# Shaping a minibinder against a Clostridium ferric uptake regulator

The starting design was a 71-residue minibinder that laid two helices against the N-terminal region of a Fur-family ferric uptake regulator from Clostridium. All structures and outcomes described here were computed, and none was measured.

Target sequence: MKKKTTDISNLSEKLISNGYKITKQRCEIIKAIYENSVHMNADEIYKKVKHKKIGLSTVYRNLMILETVGIIKRINAANTSYYELQSIGEIDIHAKCIRCNKIVDIKKEKLEENAKKLIKNIKQERGSIINSASIVLSVICEKCKSEIILNRNSNKGRDG

Starting binder sequence: SEEERKKLRLLIFARGLEFLLQADEQLQRELAKAKAKGDPKKAKEVREEFKEMFKKRARFFNKLMEEVYNQ

The predicted pose of the binder on its target:
Amino acid sequence: MKKKTTDISNLSEKLISNGYKITKQRCEIIKAIYENSVHMNADEIYKKVKHKKIGLSTVYRNLMILETVGIIKRINAANTSYYELQSIGEIDIHAKCIRCNKIVDIKKEKLEENAKKLIKNIKQERGSIINSASIVLSVICEKCKSEIILNRNSNKGRDG
Amino acid sequence: SEEERKKLRLLIFARGLEFLLQADEQLQRELAKAKAKGDPKKAKEVREEFKEMFKKRARFFNKLMEEVYNQ
């Protein structure tokens, strides 16, 4: 099974086509995101790059630019945003809890494989190619599920 | 080992970024020369030459990463 790959050719094309320079600060931010296999928020990215004298405001500014040109994607959850590299041809799958609105950790490998099969079974429209897909799962996280179960059990009183 | 493959992919990615950075710095120097001479036709030629170089080299690094992912 193939893992997701980052398309380096896409990085240069998107920056140059949108009139942006390829700067050392941007490269350090991109590298920090690439090194991690999990979603990172801006503070986590900042901690990885601050030894390169890259300030927090610079991190936010570059994240906005990188998202705008399509090099990274932003996932809004609860009270923060997470970032990851955008891959062409990849299926973006993430889950959010409908009760607490937090990002839920899920095993993506089987979901991505099955989603690719589904997309292959969808007939391509004439003159169109499916480039990417985004799937957002609405779930109930383990904590919220436990709260629901506790409420059901406390409502199971004896008949009087 | 999977840890060695992860390190190799990171090295390839970092080398790709270093190349793009160095090539962009050279592009900016060449554009500054064309601007100093007031030669917009040369500036356009320089941009197109570097654009094609960026594409070819970036594809090379991407193919290397894909090969490591598929092993």

On binder helix 1, Leu10, Phe13 and Leu17 lay along the target helix bearing Cys27, Ile30, Lys31 and Tyr34, while Leu21, Asp24 and Gln28 met the target stretch from Lys21 to Lys24. On helix 2, Ala58, Phe61, Asn62 and Met65 gathered around the target's Ile8. Each step mutated the best design so far, called the template, and was compared with it.

## Step 1: L17Q

L17Q replaced a helix 1 leucine that packed against the target's Cys27 and Lys31. The binder was predicted to hold the target more loosely than the template did. No reliable pose emerged, possibly because a polar amide suited this hydrophobic contact poorly.

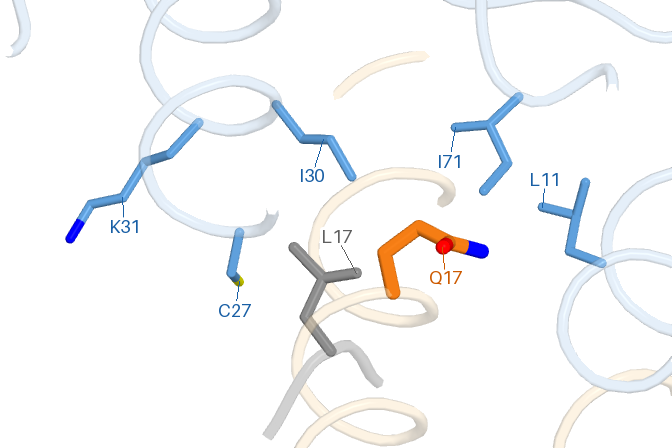
L17Q near target Cys27, Ile30 and Lys31, with the old side chain gray, the new one orange and target residues blue. Throughout, dashed lines are the polar contacts of just the one model drawn; the discussion ignores those that don't recur across predictions.

## Step 2: L20K

L20K changed a helix 1 leucine resting on the target's Ser12. The model made this binder less sticky and could not place it with confidence. Burying lysine's charge between the proteins may have been costly.

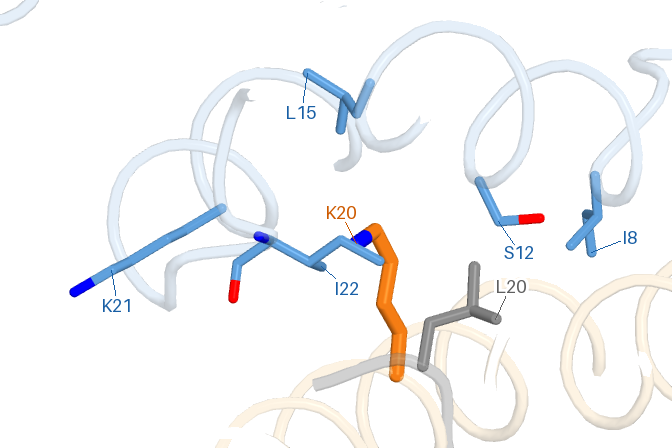
L20K, overlaid on the template's pose, near target Ser12 and Ile22.

## Step 3: R9A, N62E and M65L

R9A shortened a helix 1 arginine that grazed the target's Tyr34. On helix 2, N62E altered an asparagine that touched target Asp7 and hydrogen-bonded to the Ile8 backbone, and M65L replaced another neighbor of Ile8. The combination was predicted to lower affinity. Its pose was uncertain, and no single mutation could be blamed.

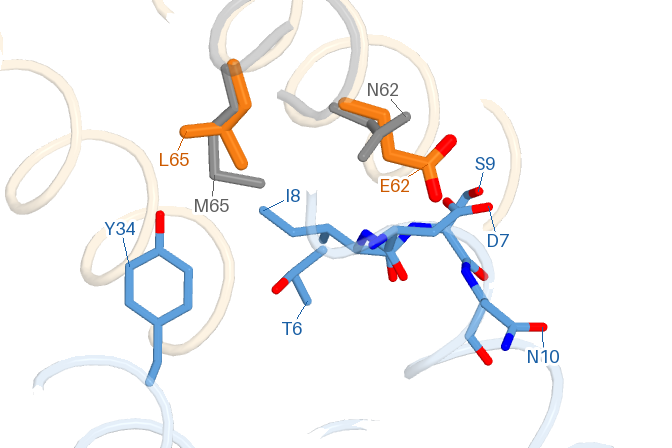
N62E and M65L, overlaid on the template's pose, near target Asp7, Ile8 and Tyr34.

## Step 4: E2R, A58P and M65V

E2R reversed a helix 1 charge with no steady target contact. A58P and M65V changed helix 2 residues that packed on the target's Ile8, with Ala58 also touching Ser9. The computed verdict was a loss, with no dependable pose. Proline disrupts helical hydrogen bonding and was a plausible culprit, though it was not tested alone.

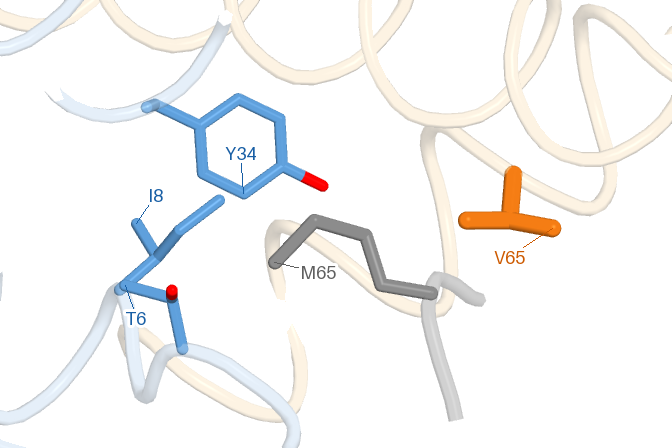
M65V, overlaid on the template's pose, near target Thr6, Ile8 and Tyr34.

## Step 5: F13L, F54M and E66K

F13L removed a helix 1 ring nestled among the target's Thr6, Ile8, Leu11, Ile30 and Tyr34. On helix 2, F54M removed a ring lying on target Ser12 and Ile16, and E66K changed a residue that brushed Thr5. Predicted affinity stood below the template's, and placement became uncertain. Losing either ring could have weakened the packing.

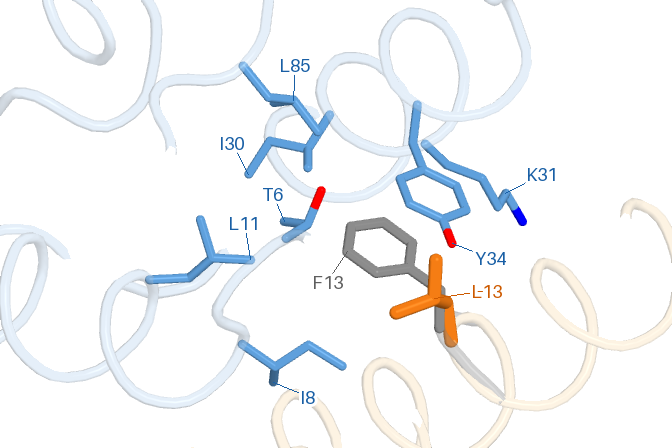
F13L, overlaid on the template's pose, near target Ile8, Leu11, Ile30 and Tyr34.

## Step 6: A58I

A58I enlarged the helix 2 alanine sitting against the target's Ile8 and Ser9. The modelled grip was looser than the template's, without a trustworthy pose. The helices probably approached too closely here to admit a branched side chain.

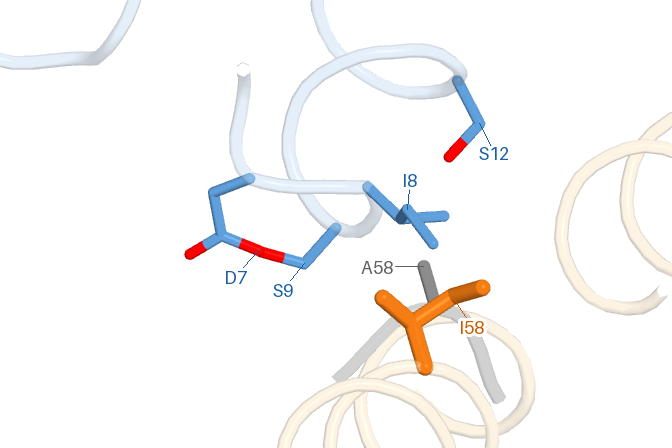
A58I beside target Asp7, Ile8, Ser9 and Ser12.

## Step 7: L17D

L17D put an acid in place of the leucine on the target's Cys27 and Lys31. The binder was expected to be less sticky, and its position was unresolved. Any attraction to Lys31 apparently failed to repay the lost hydrophobic packing.

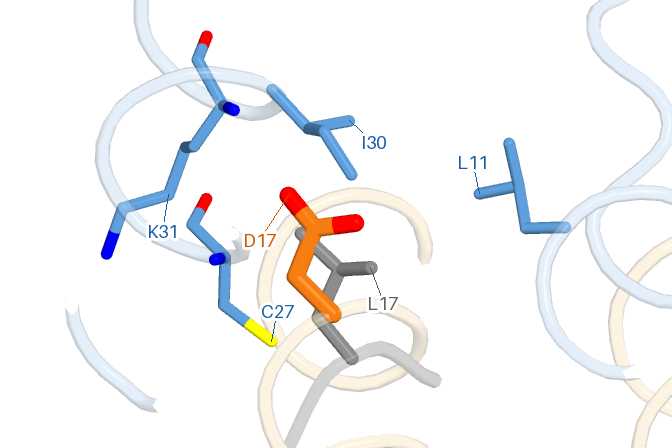
L17D, overlaid on the template's pose, near target Cys27, Ile30 and Lys31.

## Step 8: F13I, L21H and E66L

F13I replaced the ring among the target's Ile8, Leu11, Ile30 and Tyr34. L21H changed a helix 1 leucine on target Thr23 and Lys24, and E66L altered the light contact with Thr5. This variant was predicted to be affinity-lowering and had no reliable pose. Isoleucine may have filled the ring's space poorly, but the three effects could not be separated.

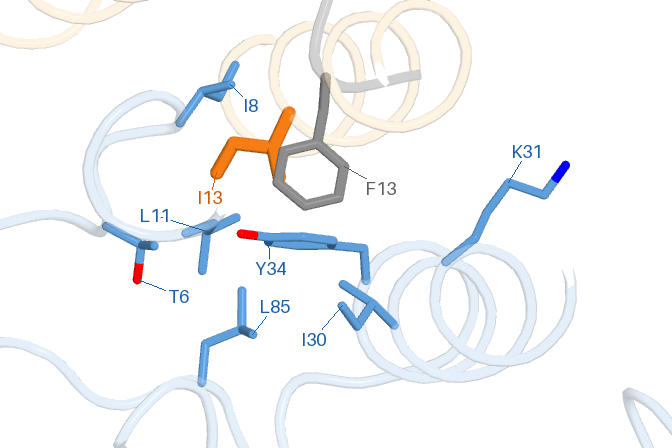
F13I among target Ile8, Leu11, Ile30 and Tyr34.

## Step 9: L10F

L10F substituted an aromatic ring for the helix 1 leucine on the target's Tyr34 and Glu35. The predicted verdict was a gain, and this variant became the template. Phe10 kept both contacts and also reached target Lys31. Its broader face probably covered more of the tyrosine ring and the neighboring side-chain stems.

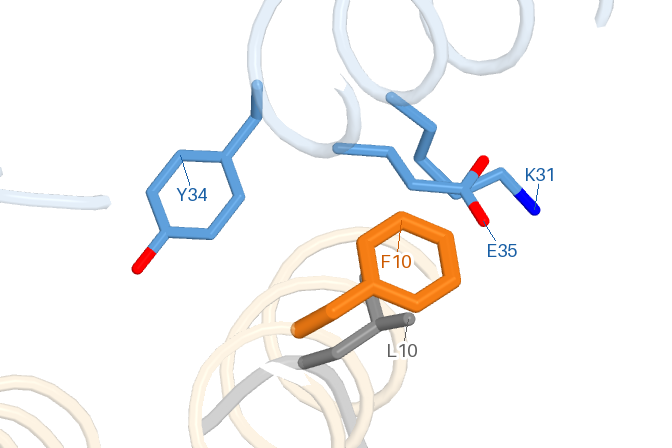
L10F against target Lys31, Tyr34 and Glu35.

## Step 10: F13R

F13R introduced a charge where phenylalanine packed among the target's Ile8, Leu11, Ile30 and Tyr34. Computed affinity fell far below the template's, and no convincing pose remained. Such a hydrophobic patch probably offered little to compensate for stripping water from arginine.

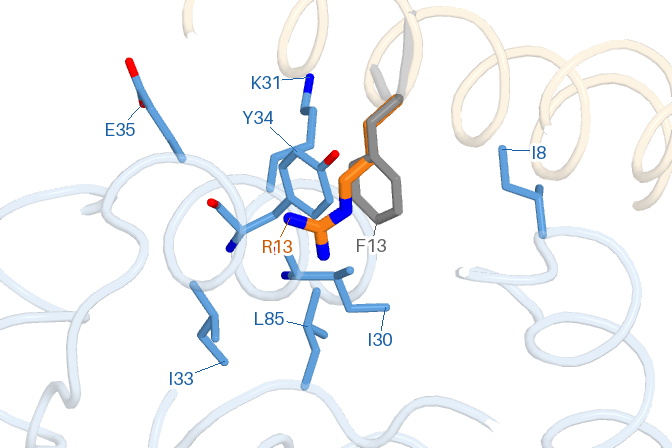
F13R, overlaid on the template's pose, near target Ile8, Ile30 and Tyr34.

## Step 11: L21A

L21A trimmed a leucine that, in this template, touched the target's Ile22, Thr23 and Lys24. The binder was predicted to hold on more tightly, and the mutation was carried forward.

Ala21 touched only Lys24, but other contacts shifted. Binder Glu18 gained a salt bridge to target Lys31, while binder Asp24 packed on Lys21 and regained a hydrogen bond to the Ile22 backbone. Binder Phe13 lost its contact with target Thr6, Leu20 its contact with Ser12, and Asn62 a hydrogen bond to Asp7. Removing bulk may have let helix 1 settle more favorably.

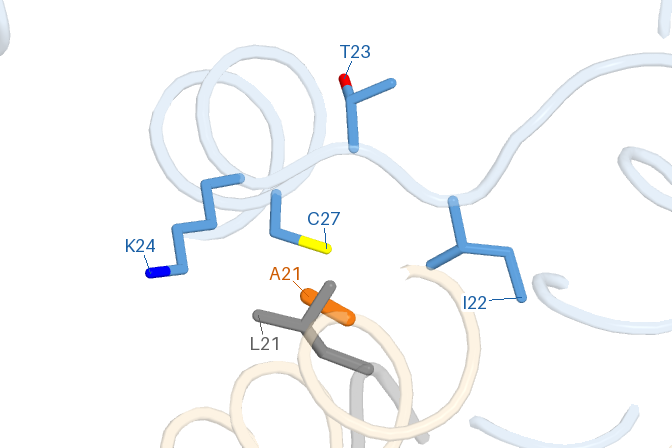
L21A beside target Ile22, Thr23 and Lys24.

## Step 12: Q28K

Q28K changed the helix 1 glutamine that packed on the target's Lys21. The modelled binder became much less sticky and had no settled pose. Repulsion between the two lysines was a likely reason.

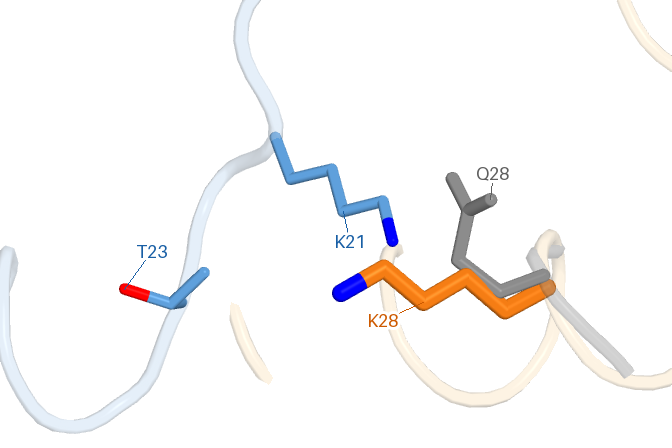
Q28K, overlaid on the template's pose, near target Lys21 and Thr23.

## Step 13: R9S

R9S shortened the arginine that skimmed the target's Tyr34. The variant was predicted to lower affinity. Ser9 of the binder formed a hydrogen bond to Tyr34, but binder Ala21 lost its contact with target Lys24. A new hydrogen bond thus did not guarantee an improvement.

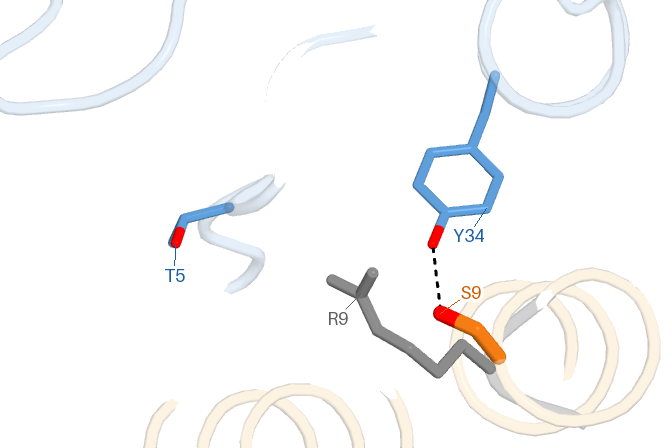
R9S near target Thr5 and Tyr34.

## Step 14: R9M

R9M gave the same position, at the edge of the target's Tyr34, a long uncharged side chain. The computed verdict was a large loss, with no dependable pose. Arginine's slight contact did not explain an effect of this size.

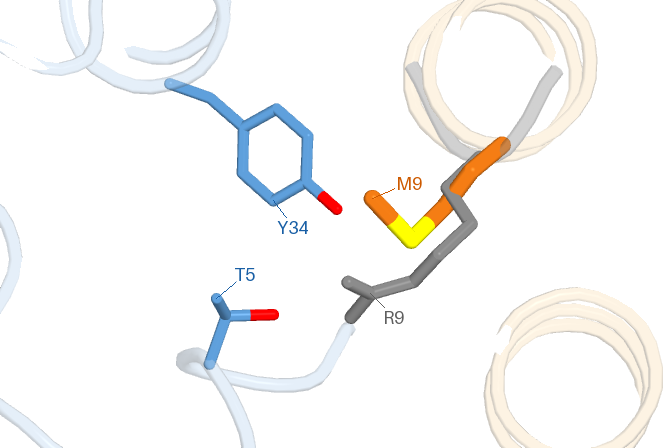
R9M, overlaid on the template's pose, near target Thr5 and Tyr34.

## Step 15: F10Q, F13I and N62Y

F10Q and F13I replaced both binder rings touching the target's Tyr34. N62Y enlarged the asparagine that hydrogen-bonded to target Ser9 and the Ile8 backbone. Predicted affinity stood far below the template's, and the pose was unresolved. Lost aromatic packing and crowding at position 62 could each have contributed.

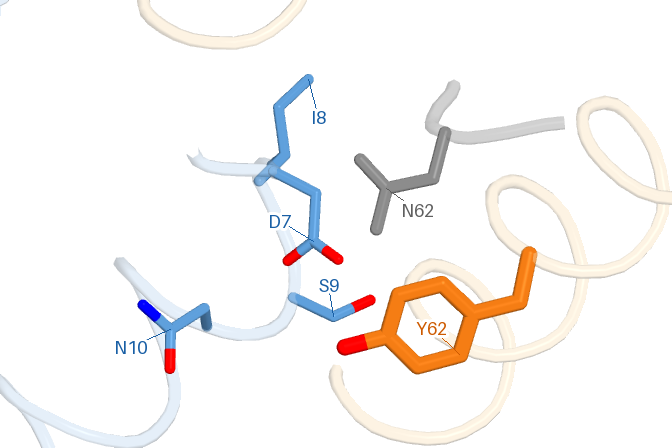
N62Y, overlaid on the template's pose, near target Asp7, Ile8 and Ser9.

## Step 16: L17K

L17K replaced a leucine now packed on the target's Cys27, Ile30 and Lys31. The binder was expected to hold on far more loosely and could not be placed reliably. Neutral polar, acidic and basic replacements had all fared worse, suggesting that this site needed hydrophobic packing. Nearby Lys31 may have added repulsion.

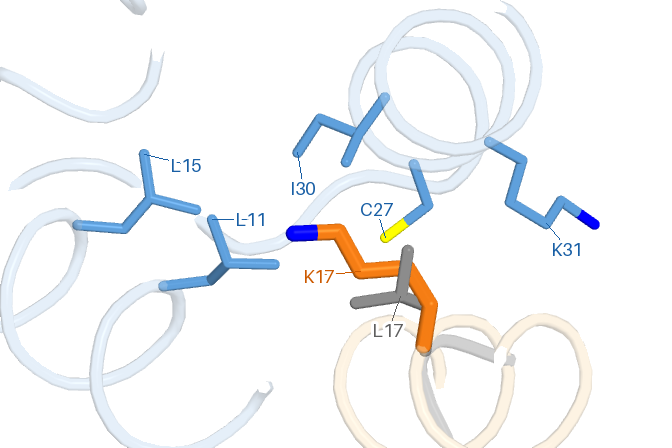
L17K, overlaid on the template's pose, near target Cys27, Ile30 and Lys31.

## Step 17: E18D

E18D shortened the helix 1 acid that formed a salt bridge with the target's Lys31. The binder was predicted to be stickier and became the new template. Asp18 kept the bridge, although it also lay near the like charge of target Glu28. A less flexible side chain may have paired at lower cost, but the contacts alone did not explain the gain.

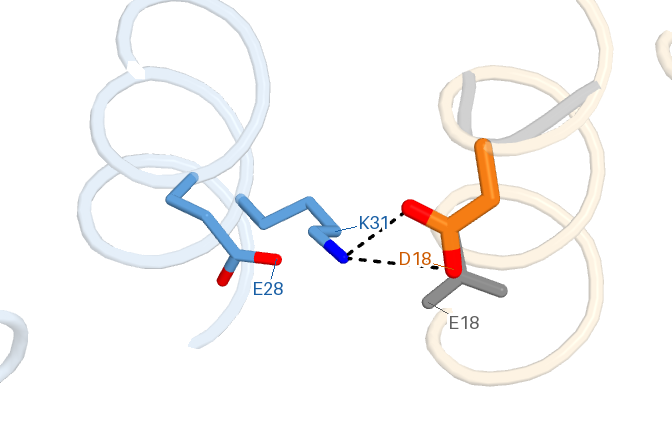
E18D near target Glu28 and Lys31.

## Step 18: F10D, F13K and D24Q

F10D and F13K put charges in place of the two rings on the target's Lys31 and Tyr34. D24Q changed the aspartate that packed on target Lys21 and Ile22 and hydrogen-bonded to the Ile22 backbone. The set was predicted to lower affinity sharply and gave no credible pose. Charging the hydrophobic patch was a likely cause, in keeping with F13R, while the share of D24Q remained unknown.

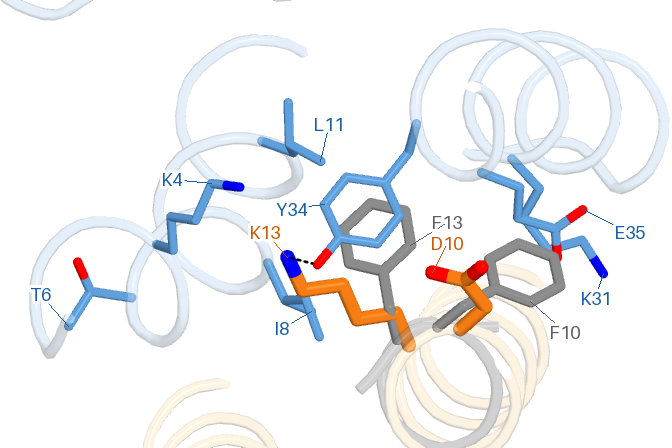
F13K and F10D near target Ile8, Lys31, Tyr34 and Glu35.

## Step 19: R9M, A14S and N62D

R9M changed the arginine grazing the target's Tyr34, and A14S added a hydroxyl to a helix 1 alanine on target Lys31. N62D charged the asparagine that packed on target Asp7 and Ile8 and hydrogen-bonded to Ser9 and the Ile8 backbone. The predicted verdict was a gain, and all three were kept.

Met9 still only brushed Tyr34, and Ser14 stayed on Lys31. Asp62 retained asparagine's contacts and added a hydrogen bond to the target's Ser9 backbone, despite the nearby negative charge of Asp7. Aspartate often caps the exposed backbone NH groups at the start of a helix and may have done so here, but no mutation could be credited individually. R9M alone had been a large predicted loss on an earlier template, so its effect seemed to depend on context.

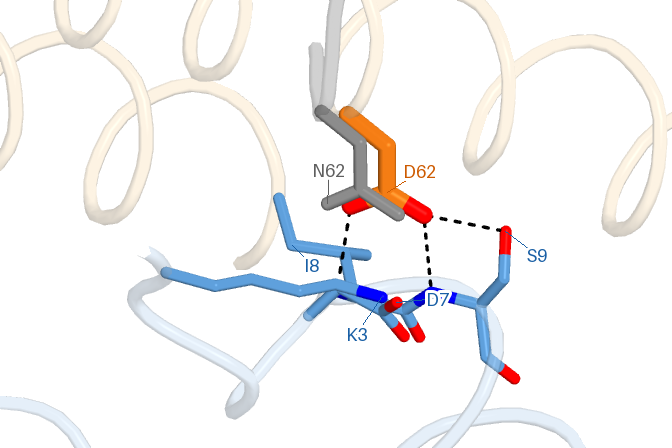
N62D beside target Asp7, Ile8 and Ser9.

## The resulting design

The best design came from step 19 and carried R9M, L10F, A14S, E18D, L21A and N62D. It was predicted to bind far better than the starting design, and its interface was modelled with confidence.

Final binder sequence: SEEERKKLMFLIFSRGLDFLAQADEQLQRELAKAKAKGDPKKAKEVREEFKEMFKKRARFFDKLMEEVYNQ

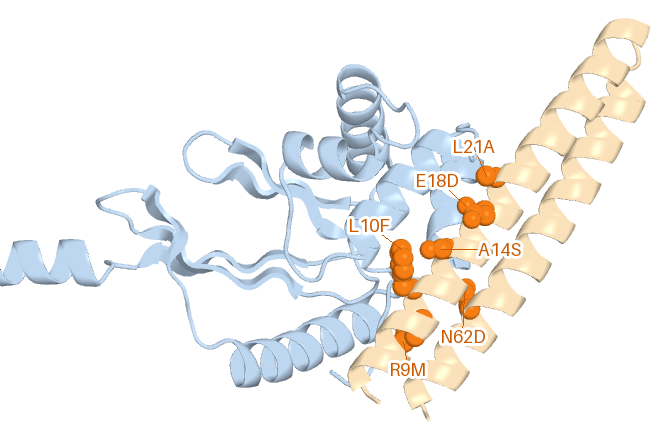
The final complex, with the target pale blue, the binder pale orange and side chains that differ from the start as orange spheres.

## What this target wanted from a binder

The predictions favored a hydrophobic core on helix 1, with Phe13 among the target's Ile8, Leu11, Ile30 and Tyr34, Leu17 on Cys27 and Ile30, and Phe10 across Lys31, Tyr34 and Glu35. Leucine was preferred to lysine at binder position 20, and alanine to larger residues at 21 and 58. Binder Phe54 and Phe61 completed the packing on target Ile16 and Ile8, though neither was varied alone.

Around this core, the best model used short acids. Binder Asp18 paired with target Lys31, Asp24 bonded to the Ile22 backbone, and Asp62 to the backbone of Ile8 and Ser9. Only Asp18 was supported by a single-mutation comparison.

The predictions argued against polar or charged residues at binder position 17, positive charge at 13 or 20, added bulk at 58, and a lysine at 28 facing the target's Lys21. Position 9 was sensitive despite its faint contact, so the predictions supported methionine there only within the final combination.